# Nanobody variants against an Asgard group putative competence-damage inducible protein

Target sequence: MKDNKRVASILLEKNWTVSTAESCTGGLLAHTITNASGSSNYFSNGYITYSDEAKMQELNIPKDAIEEFSSYSGKVAELMAEEVRKKSHSTFGIATTGIAPPGDSSSSFPTGTIFIGISTANKLEHFEFFLRNKSRKRFKRKVVKLALNLLREIVTEQMSKKT

Starting nanobody, numbered sequentially along the chain: EVQLLESGGGLVQPGGSLRLSCAASGRTSNILSMAWFRQAPGKERELVSEINKIGITDYADSVKGRFTISRDNSKNTLYLQMNSLKPEDTAVYYCNALKRPGSGTYDYWGQGTLVTVSS

Backbone model:
């Protein structure tokens, strides 16, 4: 995957690191990141916080944040990214959450909703997307593609800053 | 509210090319993705291609490798380059924008442009 190879190259060159917090992608983001040679130099861990309880227990996401915003939210995606970055002492944290097919009837967000959180030392932000497809496997692959594209943009942006 | 206006449809021979355009106007902020759909006579409307706000694309298997979706953010214009056209590509092509106003999601549709592929 072209984005992953580019991200790996930059992270290796800069001695930067990344950590992951995954919900809807179920570990596929970490799997894809580690396909690149030398990935043990920039990736040490990722969390698969597939339930709300796992988000609270493993990443210390506040229960009231999940209740107020939903696990399918920009806010929770940001918290996941920030907490994994801090726990892992990484340069970048990235999080995925969303509503994979066939959906979640308890949510006001439709099937195909995606939030990706990104955390750096000086930035905490989220990105919202929507995918119209109905395949659960295709959804997960596309969320990983979105996440890696965003990560490439962020690491490239940080590389071009003057010290 | 978003208004979408398609152009570029027409009659073309098999193997030919067309480029469709979709001009977006109105409240275009917070568009999550834009897409091309098509509807052939007697068939359901189907997704042809989509592009999200950061440029990630997806294609129906039937058009992959022949069609290219793109956009020009400075002109708020969506494009579909259609190459190696086949008779089965004959349809009305619709531009779509997906936007999240408030707590729901909302589709905006153009009027459509006809593409006919025949000798």
């Amino acid at each position: 995957m072209k984005d992953n190879k580019r991200v790996a190259s930059i992270l290796l060159e800069k001695n930067w690191t990344v950590s992951t917090a995954e919900s809807c992608t179920g570990g596929l983001l970490a799997h894809t990141i580690t396909n690149a040679s030398g990935s043990s130099n920039y990736f040490s861990n990722g969390y698969i916080t597939y339930s709300d309880e796992a988000k609270m227990q493993e990443l210390n996401i506040p229960k009231d944040a999940i209740e107020e915003f939903s696990s399918y939210s920009g806010k929770v995606a940001e918290l996941m990214a920030e907490e994994v970055r801090k726990k892992s002492h990484s340069t970048f944290g990235i999080a995925t959450t969303g509503i994979a097919p066939p959906g979640d009837s308890s949510s006001s967000f439709p099937t195909g909703t995606i939030f990706i959180g990104i955390s750096t030392a000086n930035k905490l932000e989220h990105f919202e997307f929507f995918l119209r497809n109905k395949s659960r496997k295709r959804f997960k692959r596309k969320v990983v593609k979105l996440a890696l594209n965003l990560l490439r943009e962020i690491v490239t942006e940080q590389m071009s800053k003057k010290t | 509210e978003v208004q979408l206006l398609e152009s570029g449809g027409g009659l073309v021979q098999p193997g030919g090319s067309l480029r469709l355009s979709c001009a977006a106007s109105g409240r275009t902020s917070n568009i999550l993705s834009m897409a091309w759909f098509r509807q052939a006579p007697g068939k359901e409307r189907e997704l042809v291609s989509e592009i999200n706000k950061i440029g990630i694309t997806d294609y129906a298997d039937s058009v992959k490798g022949r069609f290219t979706i793109s956009r020009d953010n400075s002109k708020n214009t969506l494009y579909l380059q259609m190459n190696s056209l086949k008779p089965e590509d004959t349809a009305v092509y619709y531009c779509n924008a997906l936007k999240r106003p408030g707590s729901g999601t909302y589709d905006y549709w153009g009027q459509g442009t006809l593409v006919t592929v025949s000798s």

All structures and effects on binding described here were computational judgements, drawn from how a structure prediction model rated the interface, and none was measured.

## CDR3 and positions in CDR1 and CDR2

N96L+T105V, both in CDR3, was predicted to bind worse than the starting design. Neither nanobody could be placed reliably on the target, so no contacts explained the difference. The starting design remained the running best.

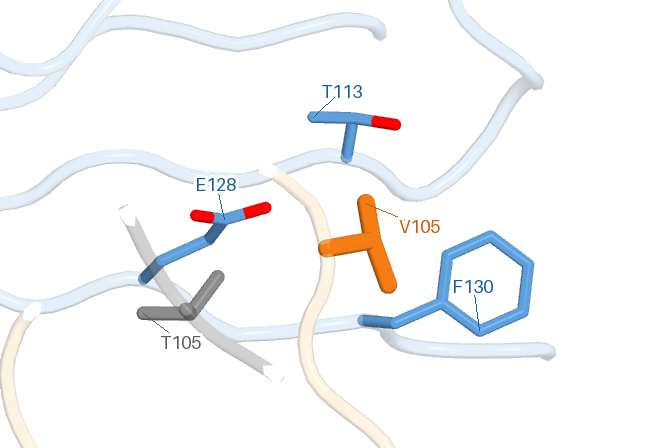
T105V near target T113, E128 and F130, with the old binder overlaid on the new pose, the old side chain in gray, the new one in orange and target residues in blue. Only one of the repeated predictions is pictured each time, with dashes for its possible hydrogen bonds; the text goes by what most predictions agree on, which may be fewer bonds.

With D107T in CDR3, the modelled interface deteriorated. The mutation replaced a negative charge with a small hydroxyl-bearing side chain, but the binding mode remained uncertain, and no lost interaction could be identified.

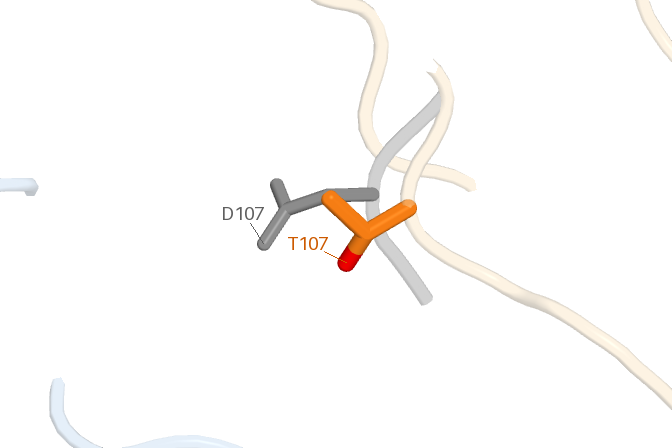
D107T with the old binder overlaid on the new pose and no target residue close enough to be drawn.

A35P+R100L was predicted to bind worse. Proline restricted the CDR1 backbone, while leucine removed a positive charge from CDR3. Without a dependable model of the complex, the cost could not be assigned to either mutation.

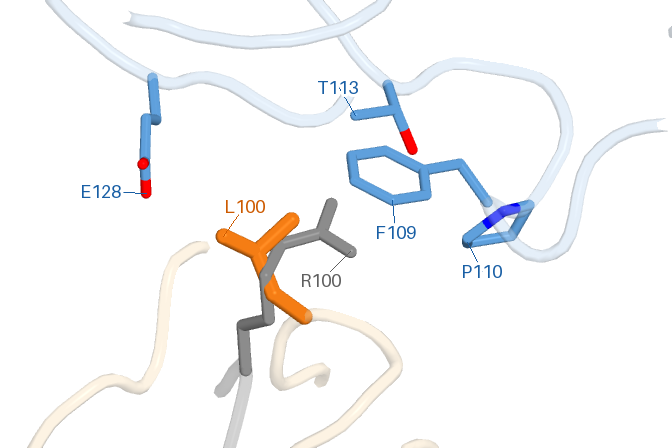
R100L beside target F109, P110, T113 and E128.

Combining E50W in CDR2 with L98I in CDR3 made the modelled interface deteriorate. An acid gave way to a bulky aromatic ring, and leucine to its β-branched isomer. The nanobody still had no well-defined position on the target, leaving the cause open.

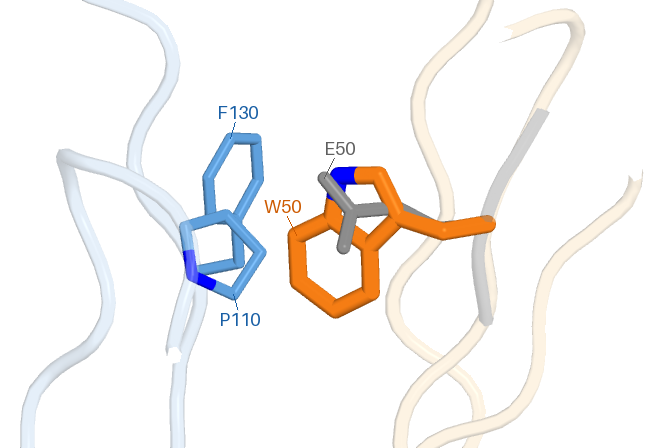
E50W near target P110 and F130, with the old binder superposed on the new pose.

T105I in CDR3 improved the modelled interface and became the running best. The nanobody now adopted a defined pose, in which its I105 rested against target P110 and F130. Isoleucine keeps the branching of threonine but is larger and wholly nonpolar, which plausibly suited these proline and phenylalanine rings. The earlier valine at this position was shorter and had come with N96L, so it had not been a clean test of hydrophobic character.

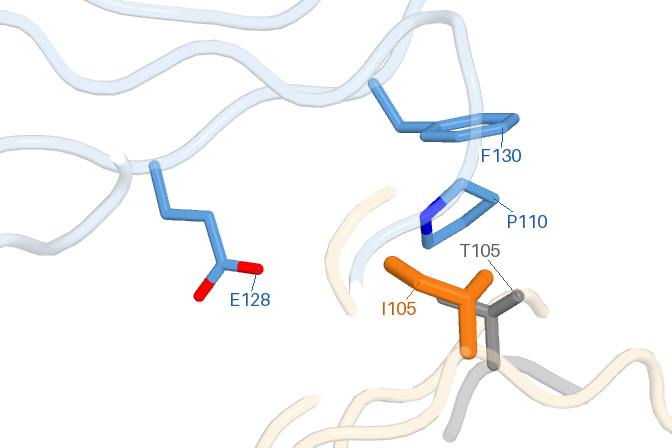
T105I with target P110, E128 and F130.

A35R+L98F+S103P was predicted to bind far worse. In the running best, binder L98 in CDR3 lay against target F130 and R132. Binder A35 in CDR1 grazed the same arginine, and binder S103 in CDR3 made marginal contact with target S108 and F109. The variant lost its defined pose. A positive charge near target R132, crowding by phenylalanine or a stiffened loop could each have contributed.

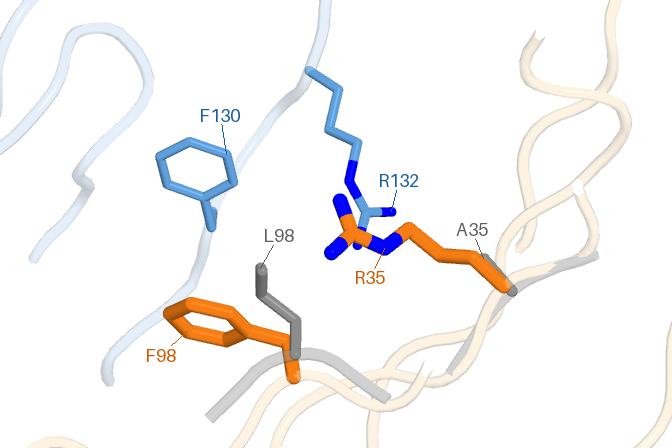
L98F and A35R near target F130 and R132, with the variant superposed on the earlier pose.

## CDR1 and the start of CDR2

With L32Y+E50Y, the modelled interface deteriorated sharply. Binder L32 in CDR1 had contacted target E128, and binder E50 in CDR2 had formed a salt bridge with target R132. With the tyrosines present, the nanobody could no longer be placed with confidence. Tyrosine cannot supply the charge for that bridge, although added bulk at either site may also have mattered.

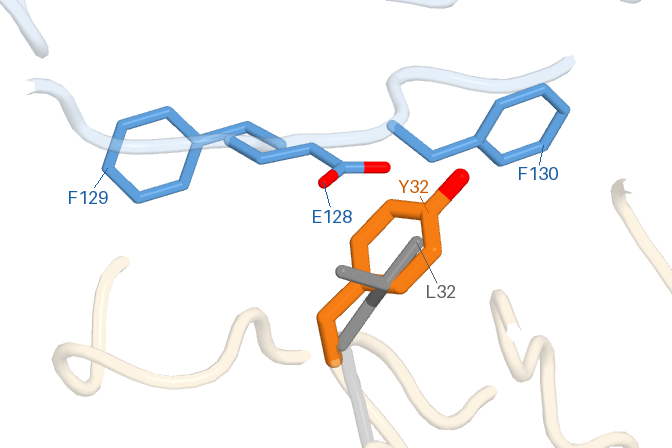
L32Y beside target E128, F129 and F130.

E50W, this time as a single mutation, was predicted to bind worse. It removed the acidic partner of target R132, and the pose again became uncertain. This suggested that the large surface of an aromatic ring was no substitute for a carboxylate at binder position 50.

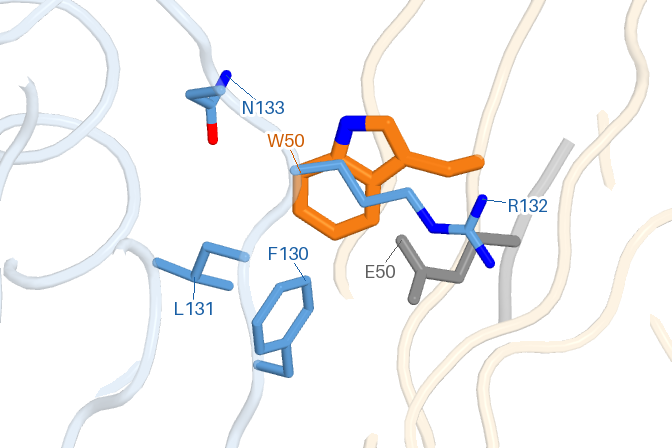
E50W with target F130, L131, R132 and N133.

S33D in CDR1 left the modelled interface about the same and was not carried forward. The serine had only brushed target R132, whereas the aspartate formed a salt bridge with it. Because that arginine already paired with binder E50, another acid may have gained little beyond the cost of shedding its bound water.

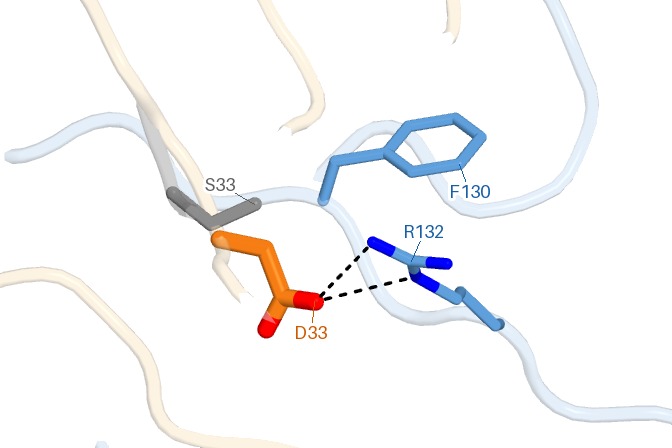
S33D next to target F130 and R132.

## CDR2 and the neighbouring loops

K53T+I56V+S103Y was predicted to bind better and became the running best. In CDR2, binder K53 had donated a hydrogen bond to the backbone of target E128, while threonine made only glancing contact with target E128 and F129. Binder V56 kept the contacts that isoleucine had made with L146 and N149 on the target helix. In CDR3, binder Y103 packed against target loop residues S108 and F109, which serine had scarcely reached. The broader aromatic contact was a plausible source of the gain, but no mutation in this set was tested alone.

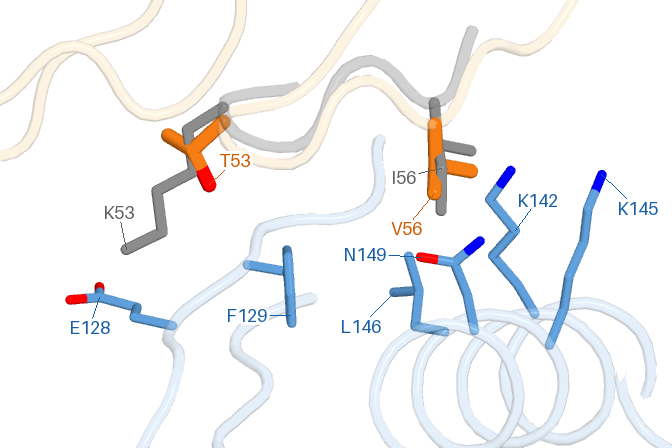
I56V and K53T with target E128, F129, K142, K145, L146 and N149.

The modelled interface deteriorated with S29D+N52D. Binder position 29 in CDR1 had no persistent target contact in either form, and position 52 in CDR2 stayed against target F129. Elsewhere, binder V56 gained packing with target K145, and binder T57 gained a backbone hydrogen bond to the same residue. These added contacts did not explain the decline.

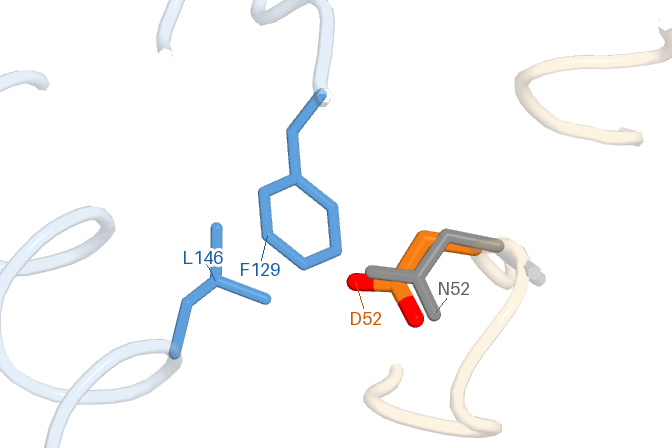
N52D beside target F129 and L146.

T57A+I105V+D107E was predicted to bind about as well as the running best, which was retained. The pose shifted, and binder A57 in CDR2 made a backbone hydrogen bond to target K145, where threonine had lightly touched target K142 and K145. In CDR3, position 105 lost its packing with target P110 and F130, position 107 lost its salt bridge to target R132, and Y103 no longer packed against target F109. Meanwhile, binder L32 reached target F130, and binder S33 and A35 engaged target R132 through a hydrogen bond and packing, respectively. The gains in CDR1 and CDR2 appeared to offset the losses in CDR3.

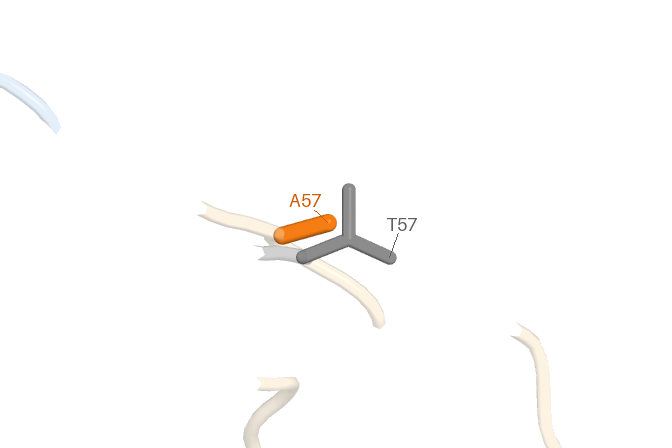
T57A, with no target residue near enough to be shown.

I54Y in CDR2 was predicted to bind worse. Isoleucine had spanned F129 on the target strand and L150 on the target helix. Tyrosine kept target F129, added target F127 and hydrogen-bonded to the backbone of target E128, but gave up the helix contact. An aliphatic side chain fitted between strand and helix seemed to be worth more than these additions along the strand.

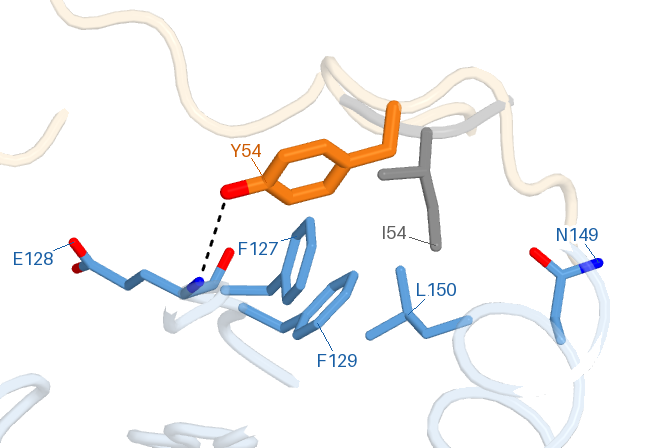
I54Y among target F127, E128, F129, N149 and L150.

E50R in CDR2 caused a large deterioration of the modelled interface. The salt bridge to target R132 was lost, and no reliable pose remained. The reversal probably set two positive charges against each other. Together with the tryptophan and tyrosine variants, it pointed to a preference for an acid at this binder position.

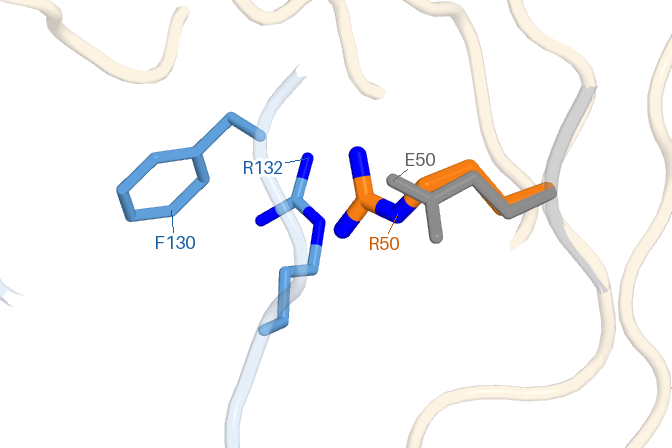
E50R near target F130 and R132, with the variant overlaid on the earlier pose.

With N52D+G55N+P101V, the modelled interface improved, and all three mutations were carried forward. Binder D52 lay against target F129 just as asparagine had. Neither position 55 in CDR2 nor position 101 in CDR3 held a stable target contact before or after. However, binder I54 gained packing with target L146, and binder V56 with target K145, suggesting that CDR2 had settled more closely onto the helix. N52D had also appeared in an unfavorable variant, so the accompanying mutations or the combination probably mattered.

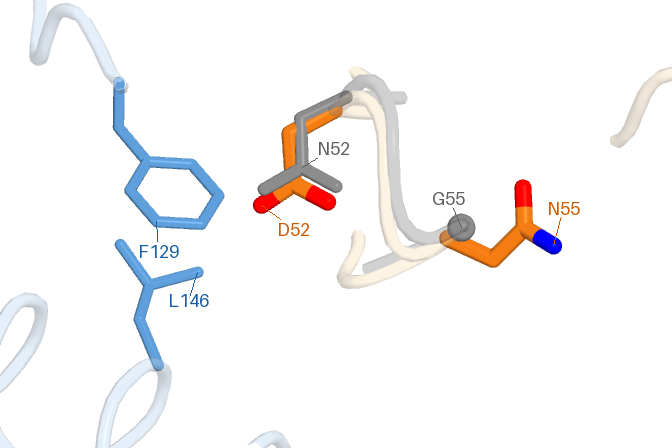
N52D and G55N with target F129 and L146.

## The flanks of CDR2 and CDR3

L98F alone, in CDR3, was predicted to bind far worse. Phenylalanine contacted target F130 and R132 as leucine had, and binder L32 gained packing with target F130, so the contacts did not account for the loss. The larger, rigid ring may have fitted this site poorly, consistent with the earlier triple variant that contained it.

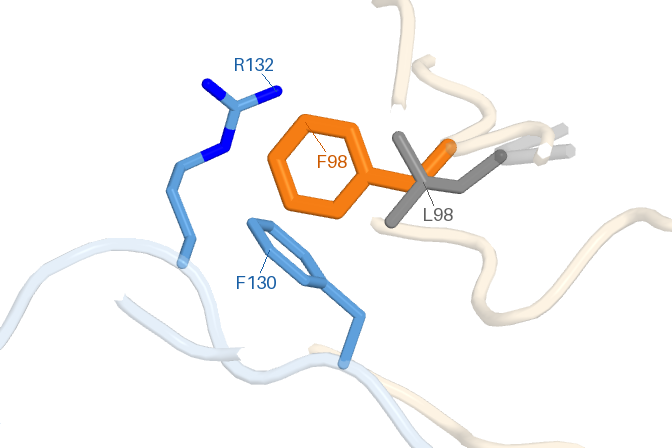
L98F beside target F130 and R132.

D58E+Y106V improved the modelled interface and became the running best. In CDR2, binder D58 had formed a salt bridge with target K134, whereas glutamate paired with both K134 and K142 of the target. Binder position 106 in CDR3 made no lasting target contact as either residue. Packing was lost between binder R100 and target E128, and between binder I105 and target P110. The extra reach of glutamate may have outweighed these losses, although an indirect contribution from Y106V could not be excluded.

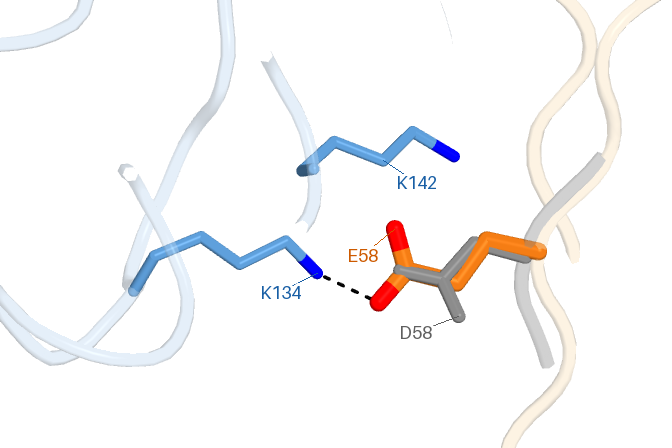
D58E with target K134 and K142.

D107E in CDR3 was predicted to bind better and was kept. Aspartate had formed a salt bridge with target R132, while glutamate only skimmed it, and binder framework residue F37 also lost its packing against that arginine. In exchange, binder S33 gained a hydrogen bond to target R132, binder E50 a salt bridge to target K134, and binder L32 packing with target F130. The benefit therefore seemed to arise from rearrangement of the surrounding contacts. The same mutation had brought no net change alongside T57A+I105V in an earlier background, indicating that context mattered.

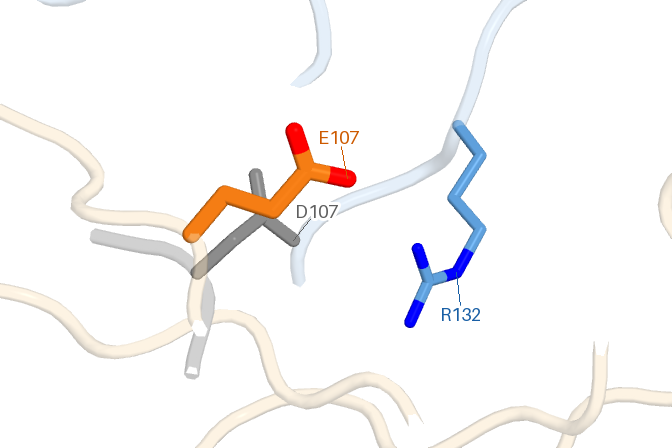
D107E near target R132.

## The interface as a whole

The best design overall carried N52D+K53T+G55N+I56V+D58E+P101V+S103Y+T105I+Y106V+D107E. It was predicted to bind far better than the starting nanobody, and its interface was modelled with confidence.

Final sequence: EVQLLESGGGLVQPGGSLRLSCAASGRTSNILSMAWFRQAPGKERELVSEIDTINVTEYADSVKGRFTISRDNSKNTLYLQMNSLKPEDTAVYYCNALKRVGYGIVEYWGQGTLVTVSS

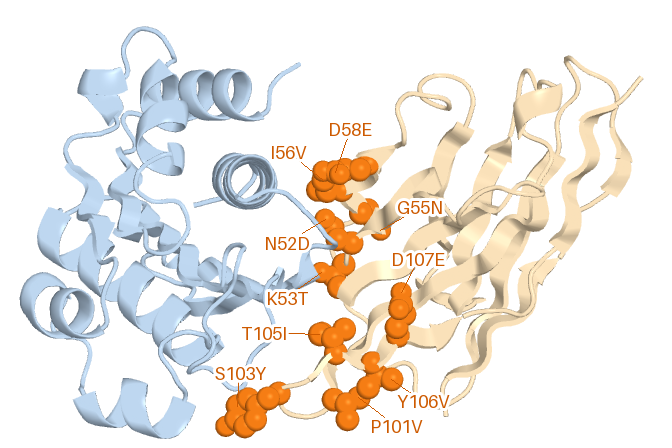
The final complex, with the target in pale blue, the binder in pale orange and side chains that differ from the start as orange spheres.

The predictions favored acidic and polar partners for the target's basic residues. Binder E50 paired with target R132 and K134, and binder E58 with target K134 and K142. The neutral binder residues S33 and N96 supplied hydrogen bonds to target R132, while binder R100 complemented the acidic target E128.

Around these polar contacts, the predictions favored mainly aliphatic side chains of moderate size. Binder L32, L98 and I105 gathered at target F130, binder I54 linked target F129 to L146, N149 and L150 on the helix, and binder V56 covered target K145, L146 and N149. An aromatic ring was accommodated at binder position 103, against target S108 and F109.

The predictions disfavored an aromatic or positive residue at binder position 50, phenylalanine at 98 and tyrosine at 54, and they gave no reward for an extra acid at 33. Overall, they favored keeping glutamate opposite target R132 and matching side-chain size to the target's hydrophobic surfaces, since added contacts alone did not reliably improve the modelled interface.